Q: The target is Peroxin-7 from Saccharomycetales: MNIDQSVNIESNPNNLNNLKKSSIPLSNSKNESMVNTTTQECIYQVVFSPHTPNNLISVNASSHLHLWDIRSPKPKVMDFVAHGGLEALTCDWNKYRPTVIASAGVDKSIKIWDLRMITNIDGSSANNSIPNPTNQMLGHEFAIRKIIWSPHNGKNILSCSYDMTSRVWDDITDDNANYQSSRRMNSANSCRGIFNNHQEFVLGGDWSLWGNPGWVATTSWDEMVYIWDTNRL

The starting minibinder is: MMSEAAQKIMLTAAGYVVPRALELVRENDSPTAEELRRLLERLERAESEREARALADEIEFVLQRLLREIRRAKRQ

Predicted structure:
């Protein structure tokens, strides 16, 4: 039988009085067409893993990144502070590197996380944990509203910001053996280009799957949709 | 004179939207700008985070409308 309703991770406090006690872990619900949970915070984005069934990540208003496994009796597998206490607005799972995710938000940074390096944190004890990202990319002048990993190059990220720009970044983090020696250079040299034709906040964007790799579309409060080539900045 | 709830909202993405709104209400004297001005005043006095969040969202929508009106007036 098909599922009639979507999985709902976002919770609304107004509805809490009417919710069943079945809001506990998704893996406990063998026959239900809908499952739910609550985090008690505004959740800005959720993204399913492209690599592992039943895994997803989310980011929320209290700066947390959560990793979920909906088959687990304790579905929140990881929980850590990603952006220094400021809102984490956007996240994405790398399409080529299965353990690599990124997040961004109000602190103006893009942080790259390798889930293998966050092994000392679980969801039950992580409310104050602040792990180190494997890379941090800086340059946006205001909050970052959207990030998207390239579907064609596993090291490229598109970002969209309240600073009215969209930017393309290279995550040049190597294997763990070389990671520490290149961190300062990565921060300084990661931005490959800036698209600044928008006249208001840039809040949406995506990579084209067709044609020559590297084309993107960005959308803004200026009512414009631009389609541009990240290789020609 | 911001309430505690308003101060917390300014630490969110609304902290970039509200200053833009304030800038535009100083420069414009339309009914939409007046509506936006009233919302900004209510946000300052918000008594709860829930109220402040709702006001910030409404400010965002009205600001978008004001920007659209300004752009269309320039086309004439």

A: All structures and binding effects here are computed, not measured.

Q: The binder's Ala13, in helix 2, touches the target's Tyr162 and makes a backbone hydrogen bond to its Glu87. Does Ala13Glu improve binding, or is it a liability?

A: Neither; it's predicted to be neutral, so the starting design remains the incumbent. Glu13 adds a salt bridge to the target's Arg145 and a hydrogen bond to Tyr162. In this setting, the cost of stripping water from the carboxylate may offset those gains.

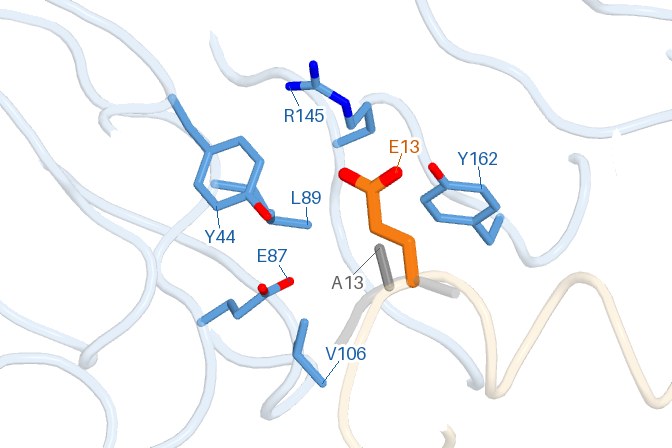
Ala13Glu, with the old side chain gray, the new one orange, and target residues including Glu87, Arg145 and Tyr162 blue. Here and below, any dashes link polar atoms that lie close in one sampled model; a bond that most other predictions lack is treated as absent in the text.

Q: Leu67, in binder helix 4, rests against the target's Glu200. Does Leu67Tyr favour binding or disfavour it?

A: Disfavours it, by prediction. The mutant cannot be placed reliably on the target, so its contacts are unknown. A rigid ring may be too bulky here.

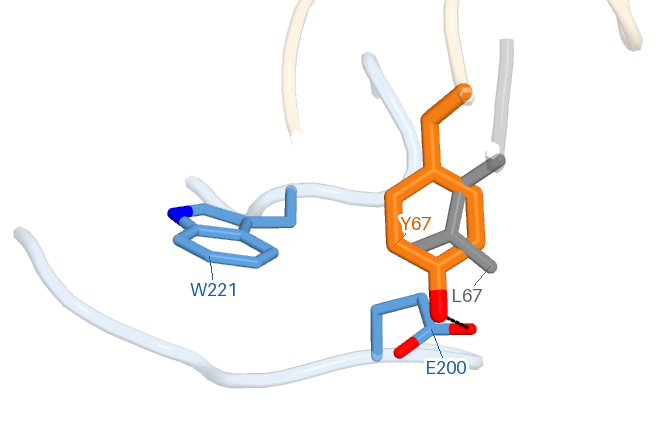
Leu67Tyr beside the target's Glu200 and Trp221.

Q: Suppose Leu67Lys were introduced at that same contact with Glu200. What would happen to binding?

A: Probably little change at all in the model, so leucine stays. Lys67 forms a salt bridge with Glu200. Elsewhere, binder Tyr16 gains a hydrogen bond to the backbone of target Ala143, while binder Arg71 loses touch with target Asp222. Gains and losses may balance.

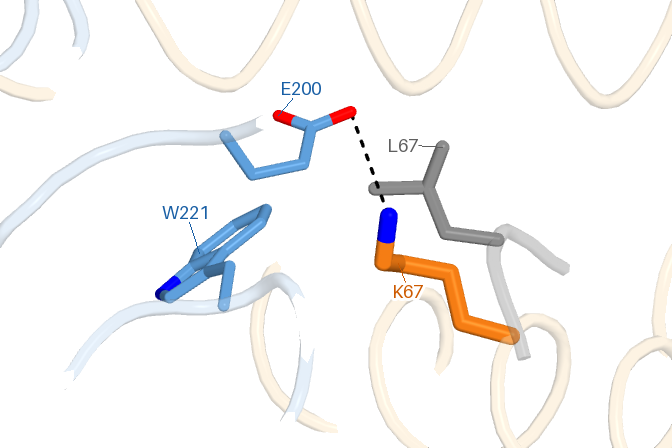
Leu67Lys beside the target's Glu200 and Trp221.

Q: In binder helix 4, Arg50 has no lasting target contact, and Gln64 lies against the target's Trp221. Does Arg50Trp with Gln64Met improve binding, or is it a liability?

A: The pair is computed to be neutral, and the incumbent stands. Trp50 finds no steady partner, Met64 still meets Trp221, and binder Leu67 now reaches that ring too. Methionine seems merely to fill glutamine's role.

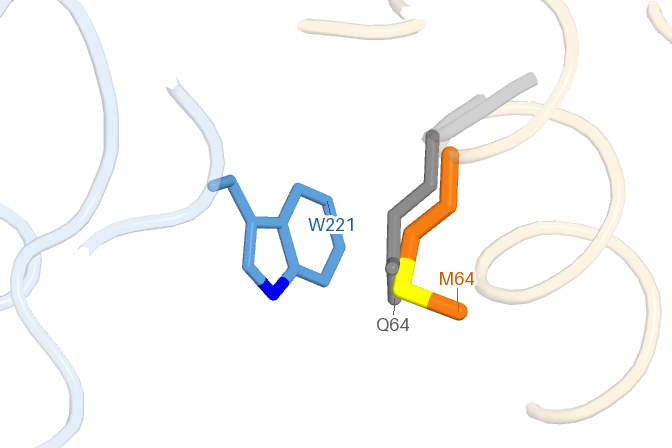
Gln64Met beside the target's Trp221.

Q: At those same positions, does Arg50Asn with Gln64Arg favour binding or disfavour it?

A: Favours it, the prediction says, and this mutant becomes the incumbent. Asn50 makes no steady target contact, Arg64 lies against the target's Trp221, and binder Ala13 leaves target Tyr162. Arginine's flat, charged end often suits an aromatic ring, which could explain the gain, but neither mutation is tested alone.

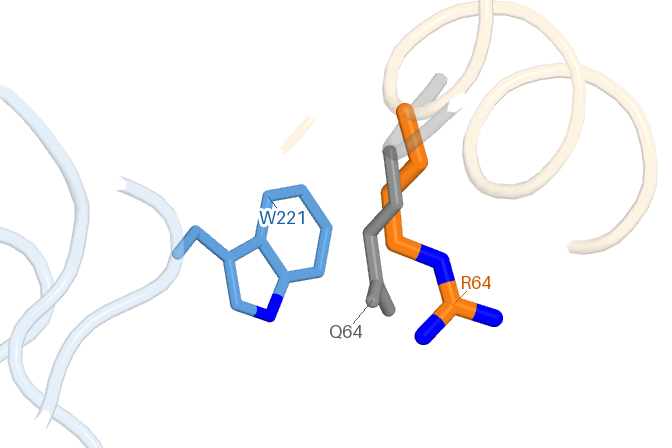
Gln64Arg beside the target's Trp221.

Q: Thr12, in a binder loop, touches the target's Glu87. What would happen to binding with Thr12Leu?

A: It is predicted to weaken. Leu12 still touches Glu87, but binder Arg71 loses its packing against target Glu223. A small polar residue may fit this spot better than a larger, greasy one.

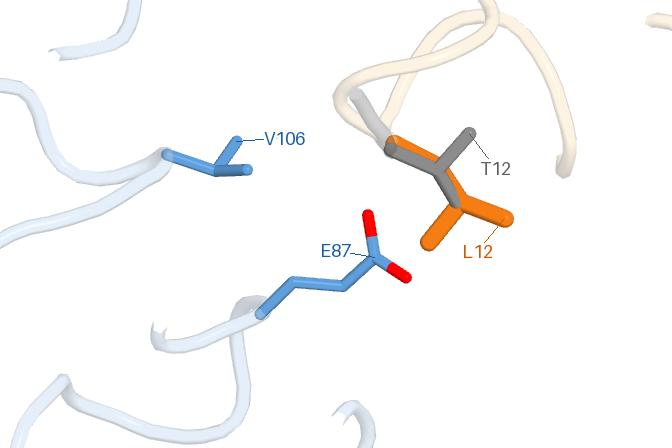
Thr12Leu beside the target's Glu87 and Val106.

Q: In binder helix 2, Val17 contacts the target's Trp221, while Arg20 touches its Met164 and forms a salt bridge with its Glu200. Does Val17Ile with Arg20Met improve binding, or is it a liability?

A: It's a severe predicted liability, leaving no trustworthy bound arrangement. Methionine cannot make the salt bridge, which is a plausible cause, though isoleucine's extra bulk could contribute.

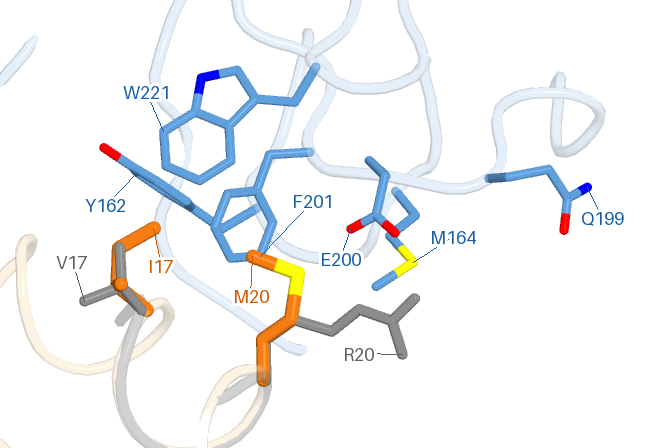
Val17Ile and Arg20Met, laid onto the earlier design's pose, near target Met164, Glu200, Phe201 and Trp221.

Q: Does Arg20Ile alone, replacing that partner of Met164 and Glu200, favour binding or disfavour it?

A: Strongly disfavours it in the model, again without a dependable placement. This isolates Arg20 as important. Both hydrophobic replacements remove the charge facing Glu200, suggesting that packing cannot substitute for the salt bridge.

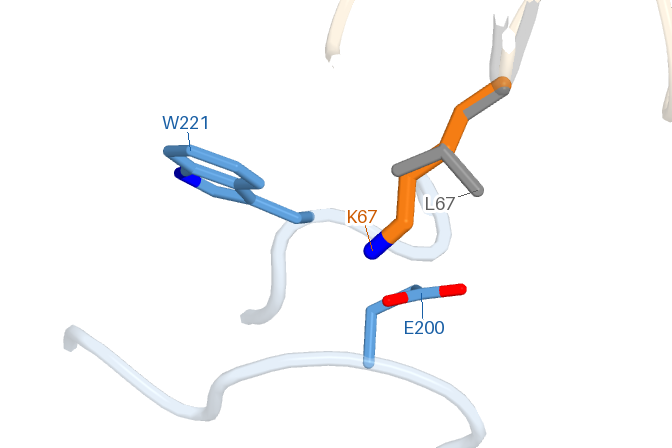
Arg20Ile, laid onto the earlier design's pose, near target Met164, Gln199, Glu200 and Phe201.

Q: Binder Glu60, in helix 4, touches the target's Trp221, and Leu67 meets its Glu200. Suppose Glu60Gln and Leu67Lys were introduced together?

A: Predicted binding would weaken sharply, and the mutant's position on the target is uncertain. Leu67Lys is neutral in the starting design, which casts suspicion on Glu60Gln, but the incumbent now carries Arg64. Too much positive charge along this helix face is another possibility.

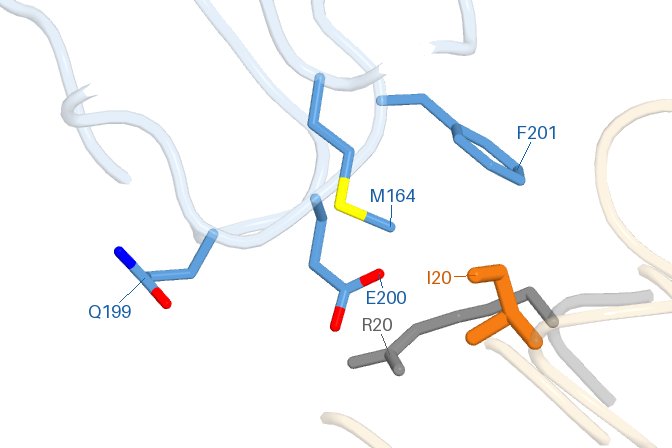
Leu67Lys, laid onto the earlier design's pose, near target Glu200 and Trp221.

Q: Glu34, in binder helix 3, has no steady target contact, while Arg64 lies against the target's Trp221. Does Glu34Gln with Arg64Gln improve binding, or is it a liability?

A: It's a liability, as computed. Gln64 still touches Trp221. Binder Ala13 trades target Leu89 for Tyr162, binder Val17 leaves Trp221, and binder Arg71 loses a hydrogen bond to the backbone of target Asp222. This supports a role for Arg64, though Glu34Gln may share the blame.

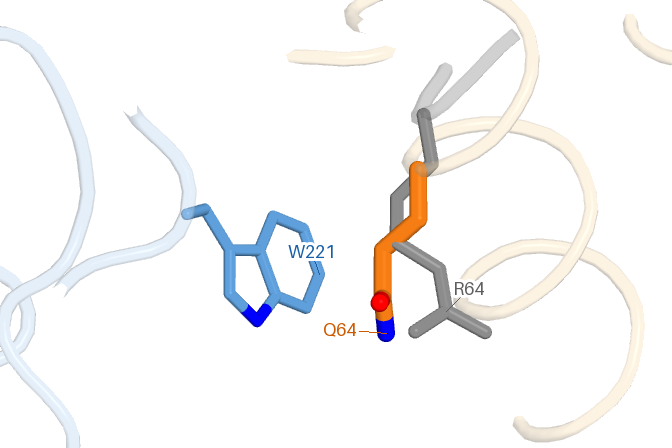
Arg64Gln beside the target's Trp221.

Q: Binder Val17 also sits against Trp221. Does Val17Asn favour binding or disfavour it?

A: Disfavours it, by prediction. Asn17 only grazes the target's Phe201 and Trp221, although binder Ala13 regains target Tyr162. A polar amide probably suits this aromatic patch less well than valine does.

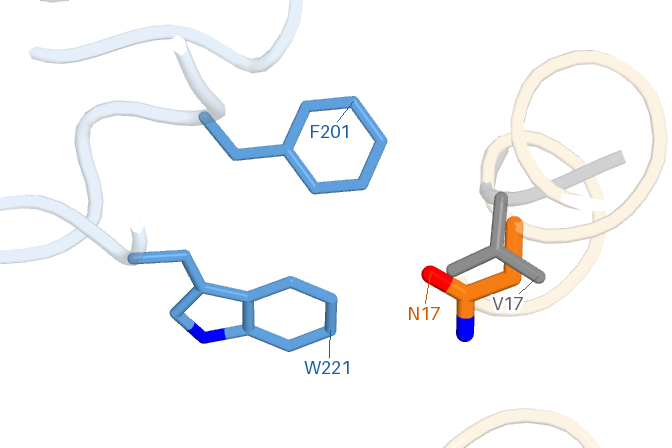
Val17Asn beside the target's Phe201 and Trp221.

Q: Tyr16, in binder helix 2, contacts the target's Phe142, Ala143 and Tyr162. What would Tyr16Met do to binding?

A: It would likely improve, according to the model, and this mutant becomes the incumbent. Met16 keeps only Tyr162. However, binder Gly15 gains a backbone-to-backbone hydrogen bond with Ala143, binder Pro19 meets Phe142, and binder Leu63 meets target Phe201. Meanwhile binder Ala13 loses target Glu87 and Leu89, and binder Val17 loses target Trp221. The slimmer, flexible side chain may let the helix settle differently.

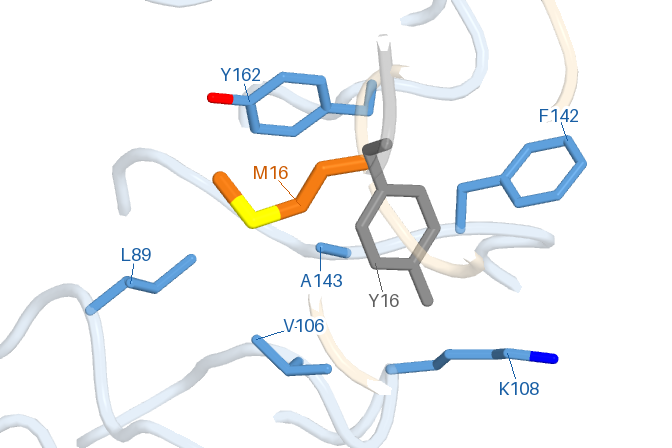
Tyr16Met among target residues including Phe142, Ala143 and Tyr162.

Q: Binder Leu67 now touches the target's Glu200 and Trp221. Does Leu67Phe improve binding, or is it a liability?

A: It's a large predicted liability. Phe67 keeps those neighbours and adds target Phe201, so the contacts don't explain the drop. Together with the tyrosine mutant, it suggests that aromatic rings fit poorly here.

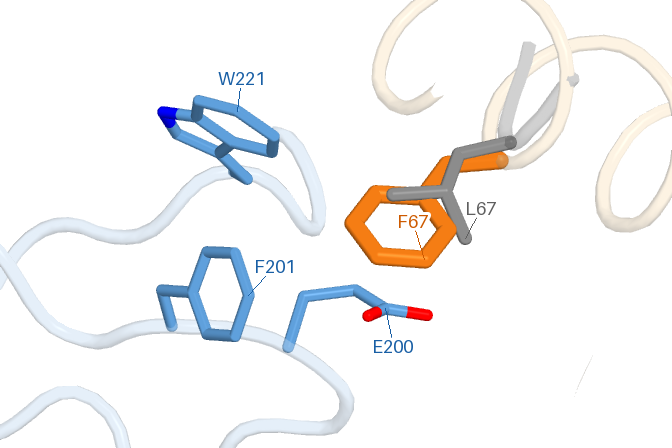
Leu67Phe beside the target's Glu200, Phe201 and Trp221.

Q: Ser30, in a binder loop, has no lasting contact with the target. Does Ser30Thr favour binding or disfavour it?

A: Neither, it seems from the prediction, so serine stays. Thr30 is also away from the interface, which probably explains the indifference, although binder Arg71 loses its hydrogen bond to the backbone of target Trp221.

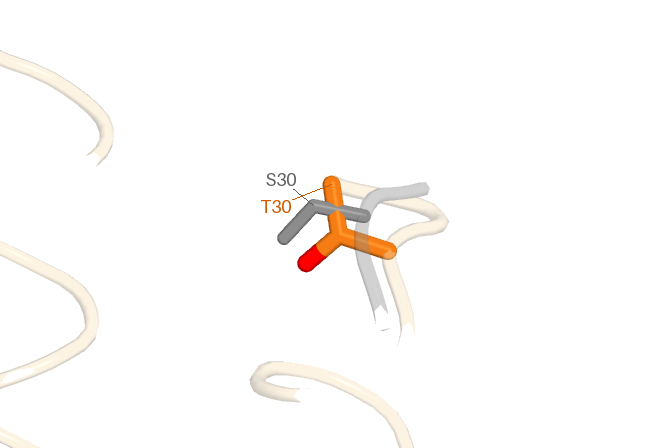
Ser30Thr, with no target residue close enough to be drawn.

Q: In this incumbent, binder Ala13 has no steady target partner. Suppose Ala13Glu were introduced now?

A: Binding is expected to improve greatly, and this mutant becomes the incumbent. On the target, Glu13 forms a salt bridge with Arg145, hydrogen bonds to Tyr162, and nestles against Leu89 and Tyr162. Its backbone hydrogen bonds to Glu87, despite their like charges lying close. Binder Met16 gains target Phe142 and Ala143, while the binder gives up Gly15's bond to Ala143 and Leu63's contact with target Phe201.

The same mutation is neutral in the starting design, even with the same salt bridge. The intervening mutations, perhaps nearby Tyr16Met especially, may let glutamate sit more favourably.

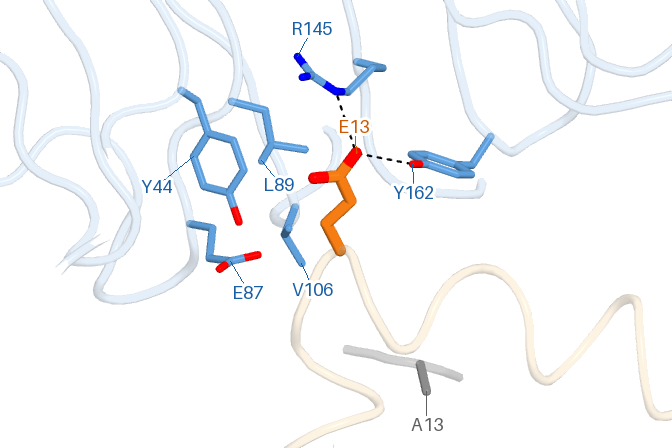
Ala13Glu, with the old binder laid onto the new pose, near target Glu87, Leu89, Arg145 and Tyr162.

Q: Binder Glu60 rests against the target's Trp221. Does Glu60Asp improve binding, or is it a liability?

A: Neither; it's modelled as neutral, and glutamate stays. Asp60 still reaches Trp221, so a shorter side chain with the same charge seems to suffice.

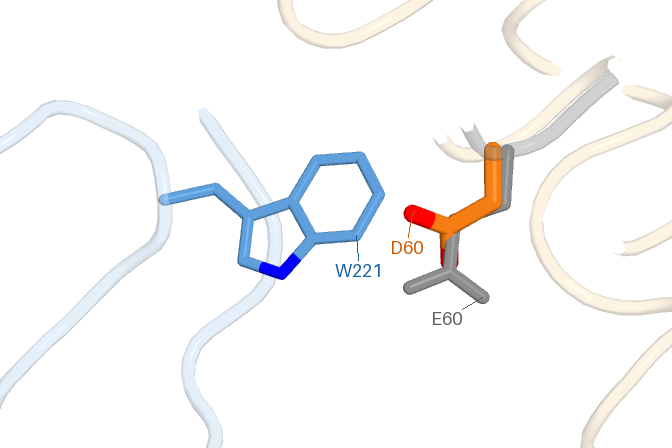
Glu60Asp beside the target's Trp221.

Q: Binder Leu67 touches the target's Glu200 and Trp221. Arg71, also in binder helix 4, hydrogen bonds to Trp221's backbone and lies against target Glu223 in a salt bridge. Does Leu67Lys with Arg71Thr favour binding or disfavour it?

A: Disfavours it, as computed. Lys67 forms a salt bridge with Glu200 but leaves Trp221, and Thr71 has no steady target contact. Losing arginine's reach and charge is the likelier cause, since Leu67Lys is neutral in the starting design, but the mutations are not separated here.

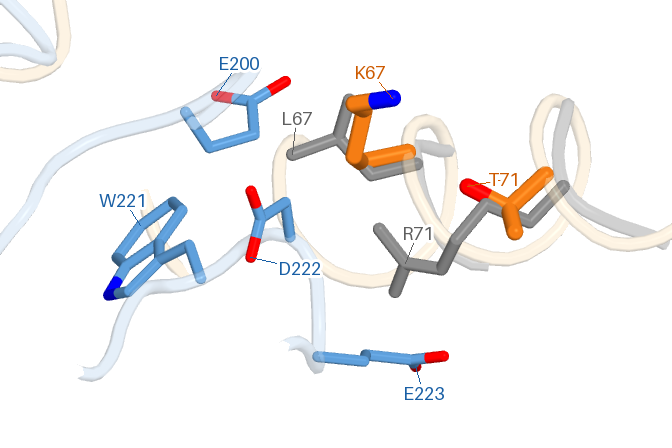
Leu67Lys and Arg71Thr near the target's Glu200, Trp221, Asp222 and Glu223.

Q: Binder Thr12 still touches the target's Glu87. What would happen to binding with Thr12Lys?

A: It would probably weaken, the model says. Lys12 adds a salt bridge to Glu87 and a hydrogen bond to target Tyr44, while binder Leu67 loses target Trp221. The local contacts don't explain the decline. As with leucine, a longer side chain may disturb how the rest of the binder sits.

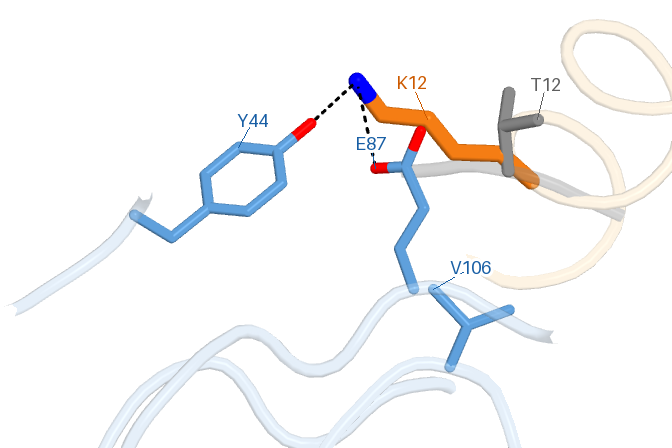
Thr12Lys beside the target's Tyr44, Glu87 and Val106.

Q: Which design is best overall?

A: The incumbent carrying Ala13Glu, Tyr16Met, Arg50Asn and Gln64Arg. It is predicted to bind far better than the start, with a confidently modelled interface.

Its sequence is: MMSEAAQKIMLTEAGMVVPRALELVRENDSPTAEELRRLLERLERAESENEARALADEIEFVLRRLLREIRRAKRQ

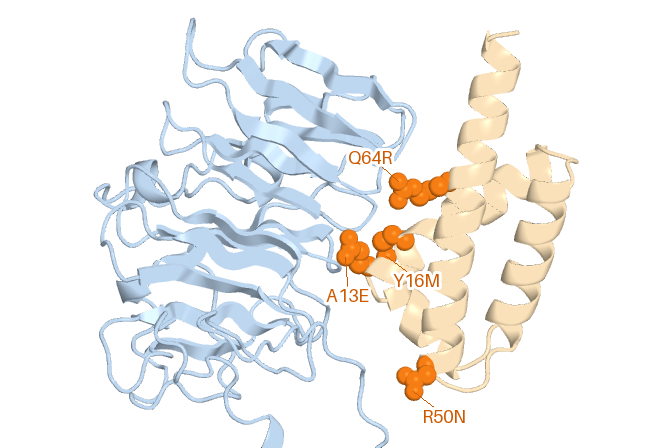
The whole final complex, with the target pale blue, the binder pale orange, and side chains that differ from the start as orange spheres.

Q: What does this target want from a binder?

A: The predictions favour two helices that combine aromatic-surface packing with well-placed salt bridges. On binder helix 2, they favour Glu13 facing the target's Arg145 and Tyr162, alongside a flexible Met16 against its Phe142, Ala143 and Tyr162. Hydrophobic Val17 suits the target's Phe201 and Trp221, and positive Arg20 pairs with its Glu200.

On binder helix 4, they favour surrounding the target's Trp221 with an acidic residue at 60, leucine at 67 and probably arginine at 64. Arg71 reaches the target's Trp221 backbone and Glu223. Binder Pro19, Leu63 and Arg75 also make contacts, but their alternatives are untested.

The predictions argue against hydrophobic replacements for binder Arg20, a polar amide at 17, aromatic rings at 67, and longer side chains in place of Thr12. An added salt bridge does not guarantee better predicted binding, and a mutation that is neutral in one design can help greatly in another.